# Fitting two helices to a DUF6922 protein

The site on this DUF6922 domain-containing protein from Bacteroidota posed a problem of mixed chemistry. It offered a largely nonpolar helical surface alongside charged and polar side chains. Covering such a surface means shielding oily groups from water while leaving polar ones either solvated or paired.

Target sequence: MKLAFEKYKGIHPGFILEHELKKRGIVKRQFAHSVNEHPQTFQAITKGQRKLPLELSFRIDEALNLEQGTMLFMQTFYEIAEYNKQHELSKPKIFHKLRPGLFWDTDINQIDWNKQSTAIIKRVFERGNKEEQQAIREYYGDRLVKKALS

The starting design was a 66-residue minibinder with two helices: SKEELERELSKLIKEAEKALEELAEIAEKTRGMSKEARRRALKKQGKKIERIKRKAEEVRRRLKAQ

Here is the predicted structure of the unmutated complex.
Amino acid sequence: MKLAFEKYKGIHPGFILEHELKKRGIVKRQFAHSVNEHPQTFQAITKGQRKLPLELSFRIDEALNLEQGTMLFMQTFYEIAEYNKQHELSKPKIFHKLRPGLFWDTDINQIDWNKQSTAIIKRVFERGNKEEQQAIREYYGDRLVKKALS
Amino acid sequence: SKEELERELSKLIKEAEKALEELAEIAEKTRGMSKEARRRALKKQGKKIERIKRKAEEVRRRLKAQ
Repeated sequence: MKLAFEKYKGIHPGFILEHELKKRGIVKRQFAHSVNEHPQTFQAITKGQRKLPLELSFRIDEALNLEQGTMLFMQTFYEIAEYNKQHELSKPKIFHKLRPGLFWDTDINQIDWNKQSTAIIKRVFERGNKEEQQAIREYYGDRLVKKALS
Repeated sequence: SKEELERELSKLIKEAEKALEELAEIAEKTRGMSKEARRRALKKQGKKIERIKRKAEEVRRRLKAQ
């Protein structure tokens, strides 16, 4: 699917919309009326404060002569990207230094890195490479690693 | 439990990613059809995506409450 706004994927669709309206010289309040939306709600959408609703997304596509589904795609892509970003930030940095294969028998997204530290340390020192072992030492500290391996 | 909710949220996000890929496929498949037929197909997929998003939002709220 080729999209008019492909280079803007991951940006809140309201910001994309505000940029496009400015580029076309279209007044936001008048555009909101043309797509049967309240100006205050439309303003909140263009400021990234509210979601772009499904039905409104189709009306916007038509009003701007975009391929049908364009704004729906941008809204959905943005929401998935935001979830993944938040999920990545909630994981400890060590998570990205370990090969997934070390924990093939466990859902690595569900590991409690603090409570399960001994099991994690043992697994990495049993099966991990030197770089992974060093990352574990940096994350937990030599004292805890030594204790877990004793 | 928090672990169960995190697994469910991850599953829902994978479902959303697949539904987005399907949206792109539907858009390509319907490119020769009437505007009305194409809009109907895309709207049906959009409603599926909305259902997945609502479930994911509920799970996320429950995770934040823990």

All structures and outcomes here were computed, so the verdicts reflect predicted interface quality rather than measured affinity. Each trial was compared with the working design, the best variant up to that point. Residues belong to the binder unless marked as the target's.

## The nonpolar face of helix 2

Trial 1, K47->L/I49->M, was predicted to be tolerated. L47 rested against target L54, which the lysine had only grazed, and M49 took over the isoleucine's contact with target T76. The added nonpolar contact brought no clear benefit, and neither mutation was kept.

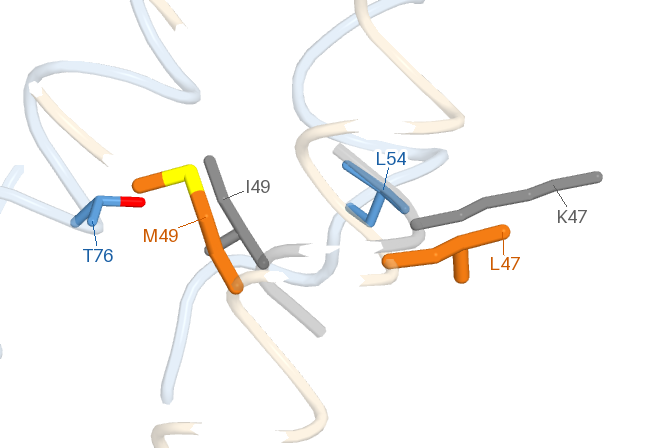
K47->L/I49->M beside target L54 and T76, with old side chains in gray, new ones in orange and target residues in blue. Throughout, dashed lines are the polar contacts of just the one model drawn; the description keeps to bonds found in a majority of the models.

Trial 2, L42->Y/I49->G, came out far behind in the prediction. L42 had lain against target F58 and Q68, and I49 against target T76, but the variant could not be placed reliably. Tyrosine may have been too bulky, while glycine removes a side chain and tends to destabilize helices. Either could have been responsible.

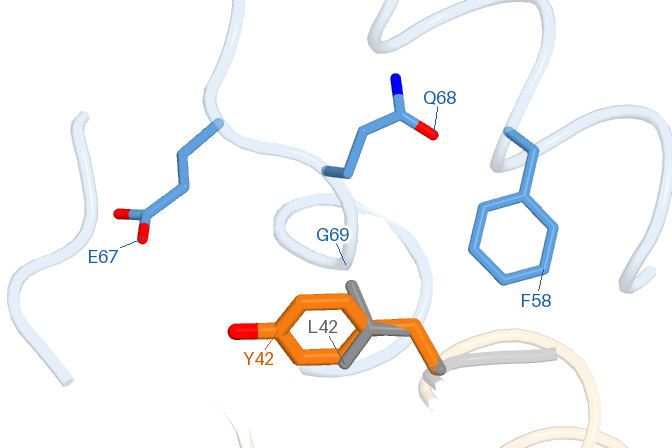
L42->Y laid onto the earlier design's pose, with target F58, E67, Q68 and G69.

## The middle of helix 1

In trial 3, E17->I/L20->I was predicted to be severely damaging. E17 had touched target I80 and hydrogen-bonded to target N84, while L20 had nestled among target F73, T76, F77 and I80. The variant had no dependable binding pose, and this pair alone could not show which mutation mattered.

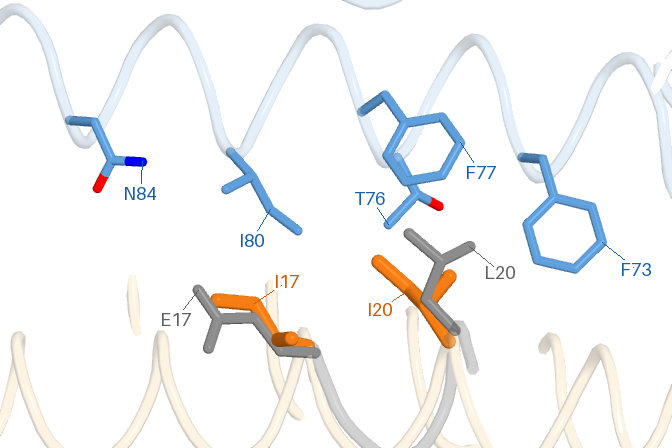
E17->I/L20->I with target F73, T76, F77, I80 and N84.

Trial 4, L23->E, fell far behind in the prediction. The leucine had covered target L72 and F73, and with glutamate no convincing complex emerged. A likely reason was the cost of stripping water from a carboxylate to set it against two nonpolar side chains.

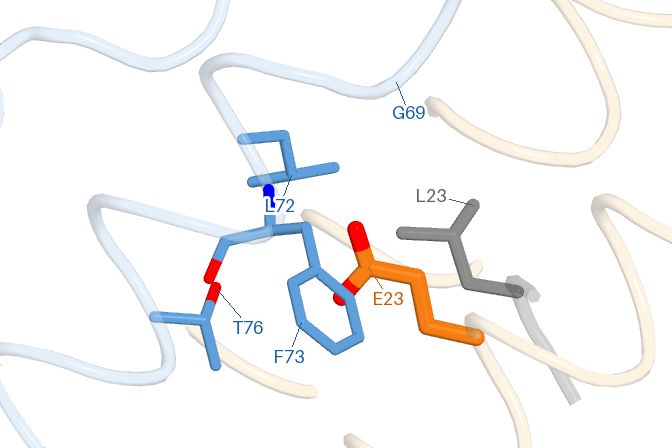
L23->E with target G69, L72, F73 and T76.

Trial 5 tested E17->F, which was predicted to be strongly damaging. The ring lay against target I80 and N84 but could not make the glutamate's hydrogen bond to the latter. New contacts appeared elsewhere, including I13 with target N84 and K53 with target Y83, so the contacts did not readily explain so large a drop.

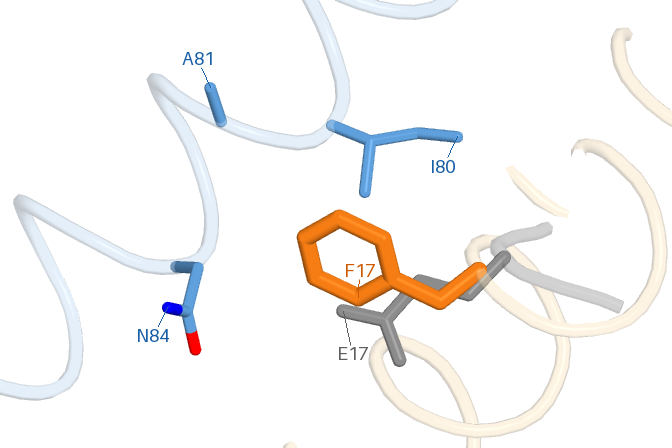
E17->F with target I80, A81 and N84.

With L20->M/E28->I, trial 6 came out far behind in the prediction. M20 met the same target residues as the leucine, position 28 still only brushed target M1, and K53 gained a backbone hydrogen bond with target Y83. The more flexible methionine may have fitted less snugly, but its effect was not separated from that of E28->I.

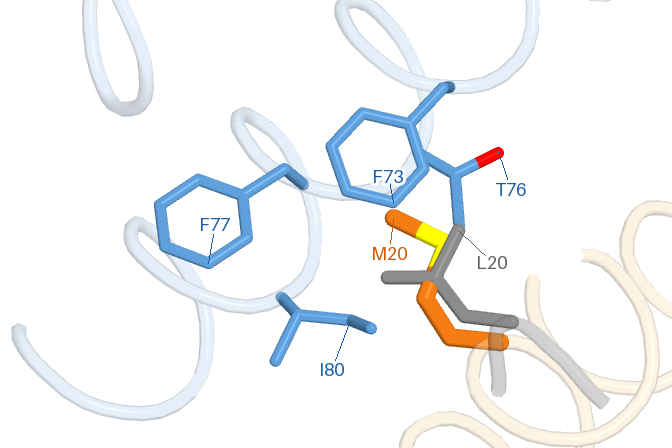
L20->M with target F73, T76, F77 and I80.

Trial 7 made L20->I alone, and it was predicted to be severely damaging. Leucine's seat among target F73, T76, F77 and I80 gave way to an uncertain placement of the whole binder, so this mutation sufficed to reproduce the result of trial 3. Isoleucine has the same atoms as leucine but branches nearer the backbone, suggesting that the patch selected for shape as well as oiliness.

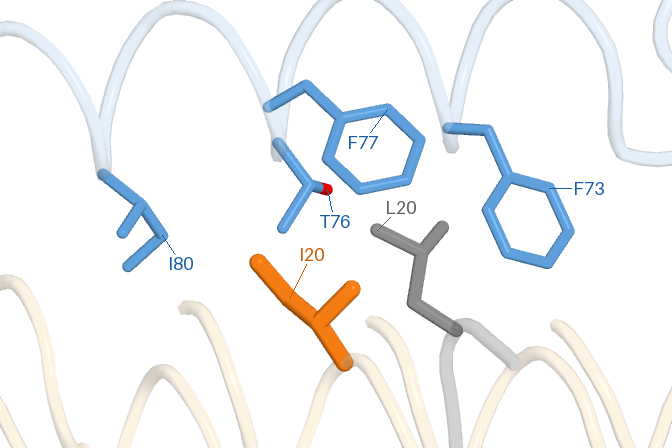
L20->I with target F73, T76, F77 and I80.

## Helix 2 and the target's acidic rim

Trial 8, R7->K/K43->R, came out level in the prediction and was not kept. Neither residue at position 7 held a steady contact, and R43 preserved the lysine's salt bridge to target E55 and its packing against target F58, as might be expected with charge conserved. The hydrogen bond from E17 to target N84 vanished at no evident cost, making its loss a poor explanation for trial 5.

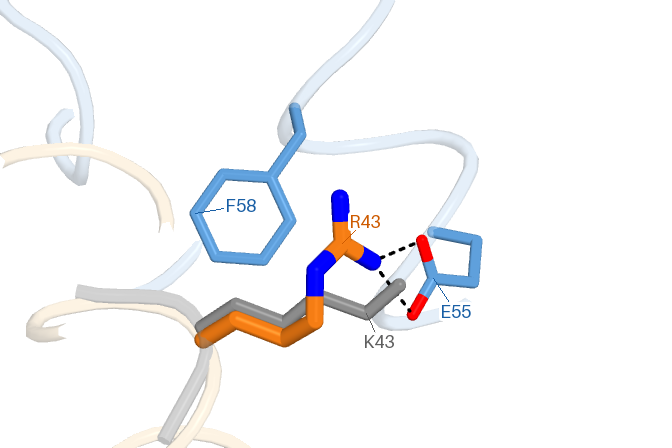
K43->R with target E55 and F58.

In trial 9, L23->V/K43->F was predicted to be tolerated. The smaller valine still reached target L72 and F73. F43 gave up the salt bridge and lay across target L54, E55 and F58, while K47 also settled against target L54. Packing may have compensated for the lost charge pair, but the working design stayed as it was.

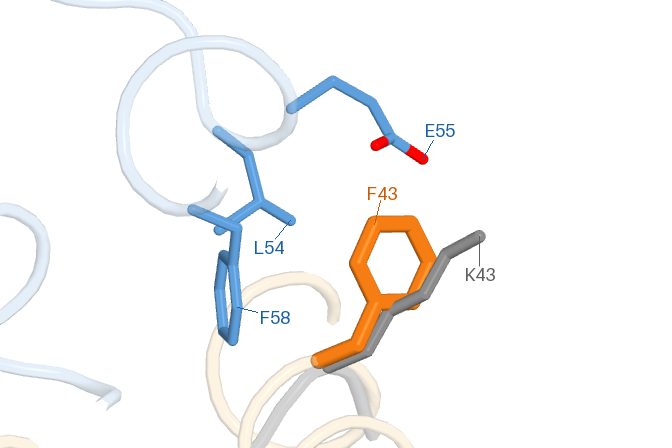
K43->F with target L54, E55 and F58, the old binder laid onto the new pose.

Trial 10, R31->M/G46->E, landed far behind in the prediction. R31 had formed a salt bridge with target E67, and G46 had sat just at the edge of target L54 and L72. The binder adopted a different pose, with E46 against target F77 and I80 and M31 skimming target Q86 and H87. Losing the bridge, pushing a charge toward two leucines, or both may have disfavored the original arrangement.

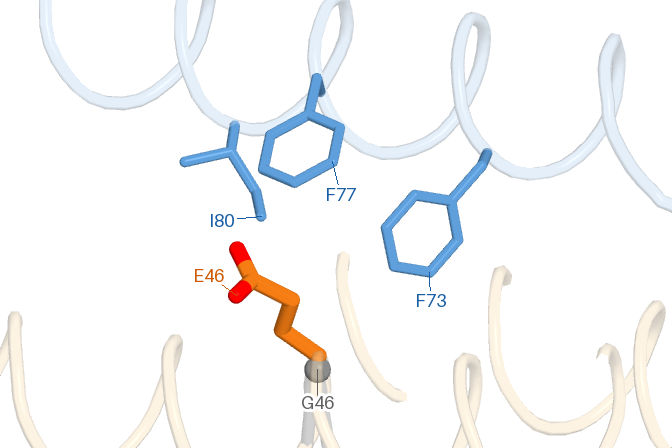
G46->E with target F73, F77 and I80, the old binder laid onto the new pose.

Trial 11, A16->T/R38->Q, came out ahead in the prediction and became the working design. T16 kept alanine's contact with target I80. Q38 gave up arginine's packing and salt bridge with target E67 and only grazed target Q68, while E17 lost its hydrogen bond to target N84. Threonine may have covered target I80 more fully, but the contacts did not explain the gain, and neither mutation was tested alone.

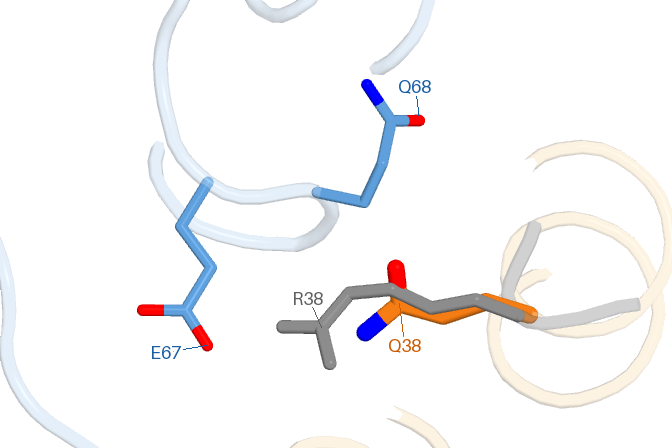
R38->Q with target E67 and Q68.

In trial 12, L42->I was predicted to be advantageous, and it joined T16 and Q38 in the working design. Leucine had touched target F58 and Q68, whereas isoleucine retained only the latter. R39 moved its packing from target F58 to target Q68, and K43 lost its salt bridge to target E55. The altered branching perhaps let helix 2 sit more comfortably, though the contacts alone would not have suggested an improvement.

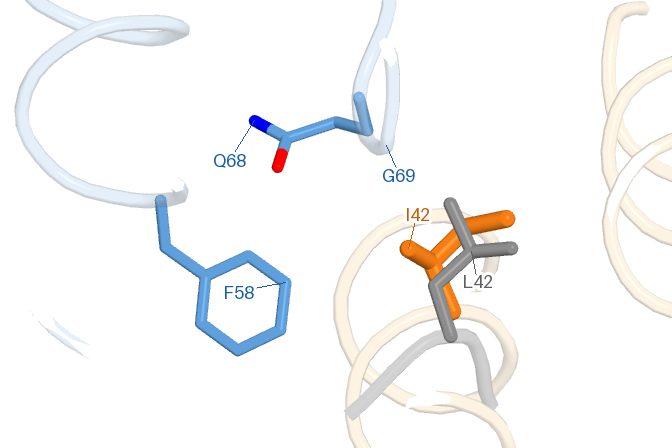
L42->I with target F58, Q68 and G69.

## Along helix 1 and across to helix 2

Trial 13, A27->D/K47->S, came out about even in the prediction and was set aside. D27 maintained alanine's contact with target M1 but brought a negative charge near target E67, which lost its salt bridge with R31. S47, like the lysine, hardly reached target L54. Water around this edge may have softened the repulsion.

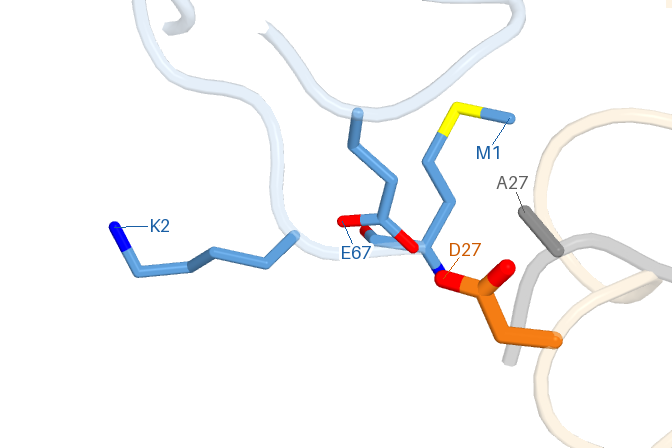
A27->D with target M1, K2 and E67, the old binder laid onto the new pose.

Trial 14, L20->V/G46->I, was predicted to be highly damaging. V20 touched target F73, T76 and F77, as leucine did in the working design, plus target I80. I46 pressed against target L72, which glycine had scarcely touched. The pose shifted, and despite new polar contacts elsewhere, L23 lost target L72, R39 lost target Q68 and I49 lost target T76. A shorter side chain on one helix and a bulkier one on the other may have tipped the binder.

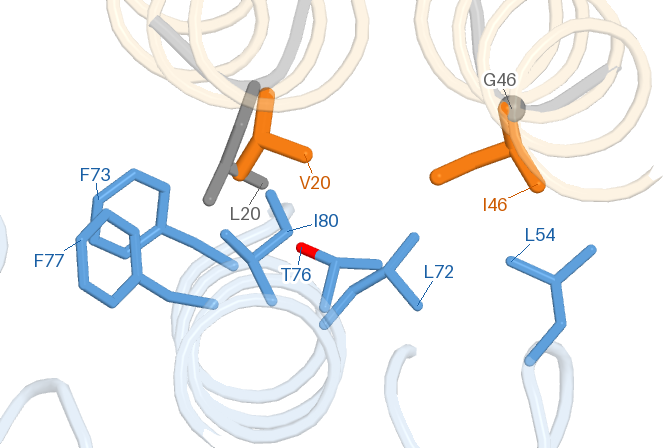
L20->V/G46->I with target L54, L72, F73, T76, F77 and I80, the old binder laid onto the new pose.

For trial 15, E3->N/L23->N, the prediction put the variant far behind. E3 had rested against the like-charged target D112 and L23 against target L72 and F73, but no trustworthy pose remained. Position 23 was the likelier cause, since it had accepted valine and rejected glutamate, although E3->N could not be ruled out.

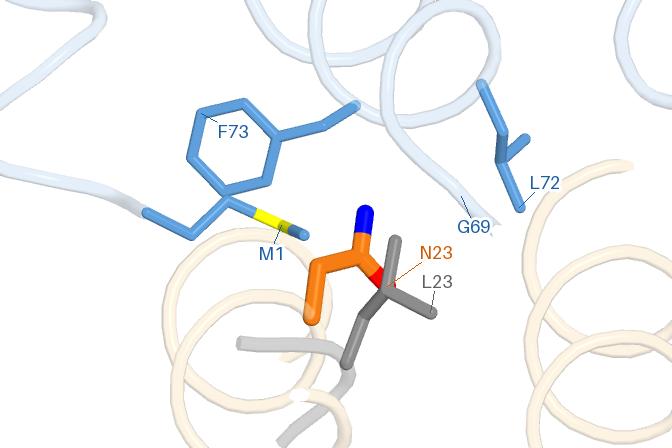
L23->N laid onto the earlier design's pose, with target M1, G69, L72 and F73.

Trial 16, E3->L/E17->L, was predicted to be tolerated and was not carried forward. Position 3 left target D112 to lie against target N114 and Y140, forming a hydrogen bond between its backbone and that of target Y139. L17 still touched target I80, while I49 lost target T76. Any relief from charge repulsion may have been offset by that lost packing.

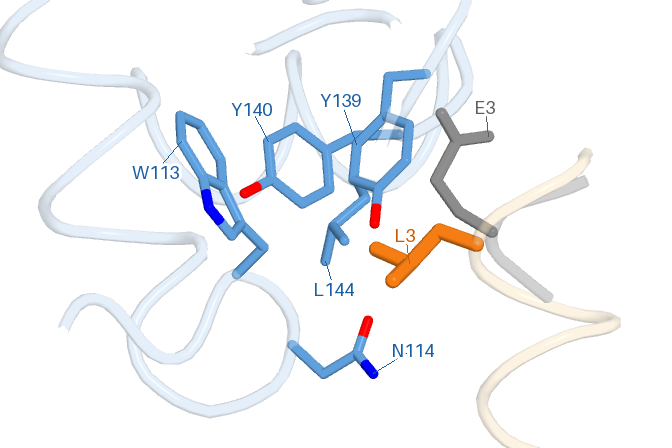
E3->L with target W113, N114, Y139, Y140 and L144, the old binder laid onto the new pose.

## The interface as a whole

The best design in the series was that of trial 12, carrying A16->T/R38->Q/L42->I. It came out far ahead of the start in the prediction, with a confidently modelled interface.

Final sequence: SKEELERELSKLIKETEKALEELAEIAEKTRGMSKEAQRRAIKKQGKKIERIKRKAEEVRRRLKAQ

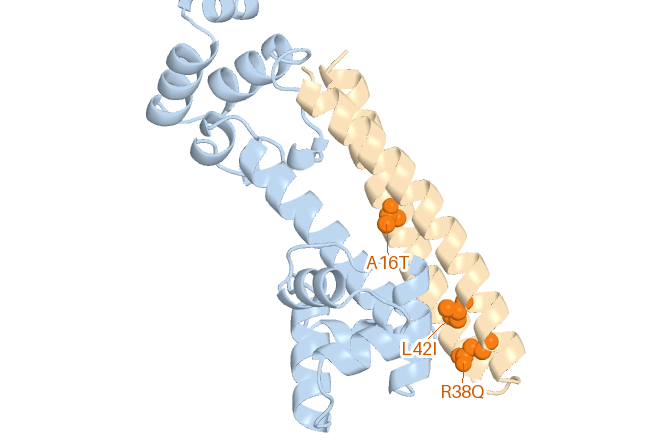
The final complex, with the target in pale blue, the binder in pale orange and the side chains changed by A16->T/R38->Q/L42->I as orange spheres.

The predictions favored a binder that laid helix 1 along the target's nonpolar strip, with L9 and I13 on target Y83, T16 and E17 on target I80, and L20 and L23 around target F73. Position 20 appeared to need leucine, as every variant with isoleucine, methionine or valine there fell far behind, though only isoleucine was tested alone. Position 23 suited a nonpolar leucine or valine. Position 17 accepted glutamate or leucine but not phenylalanine.

On helix 2, the predictions favored isoleucine at 42 against target Q68, and glutamine at 38 when paired with T16. Position 49 accepted isoleucine or methionine against target T76, and position 43 accepted lysine, arginine or phenylalanine against target F58. Paired mutations argued, less directly, for keeping glycine at 46 and avoiding tyrosine at 42 or glycine at 49. Several salt bridges at the rim were dispensable, so the predictions favored preserving the shape of the nonpolar center, and keeping polar side chains out of position 23, over retaining every charge pair around it.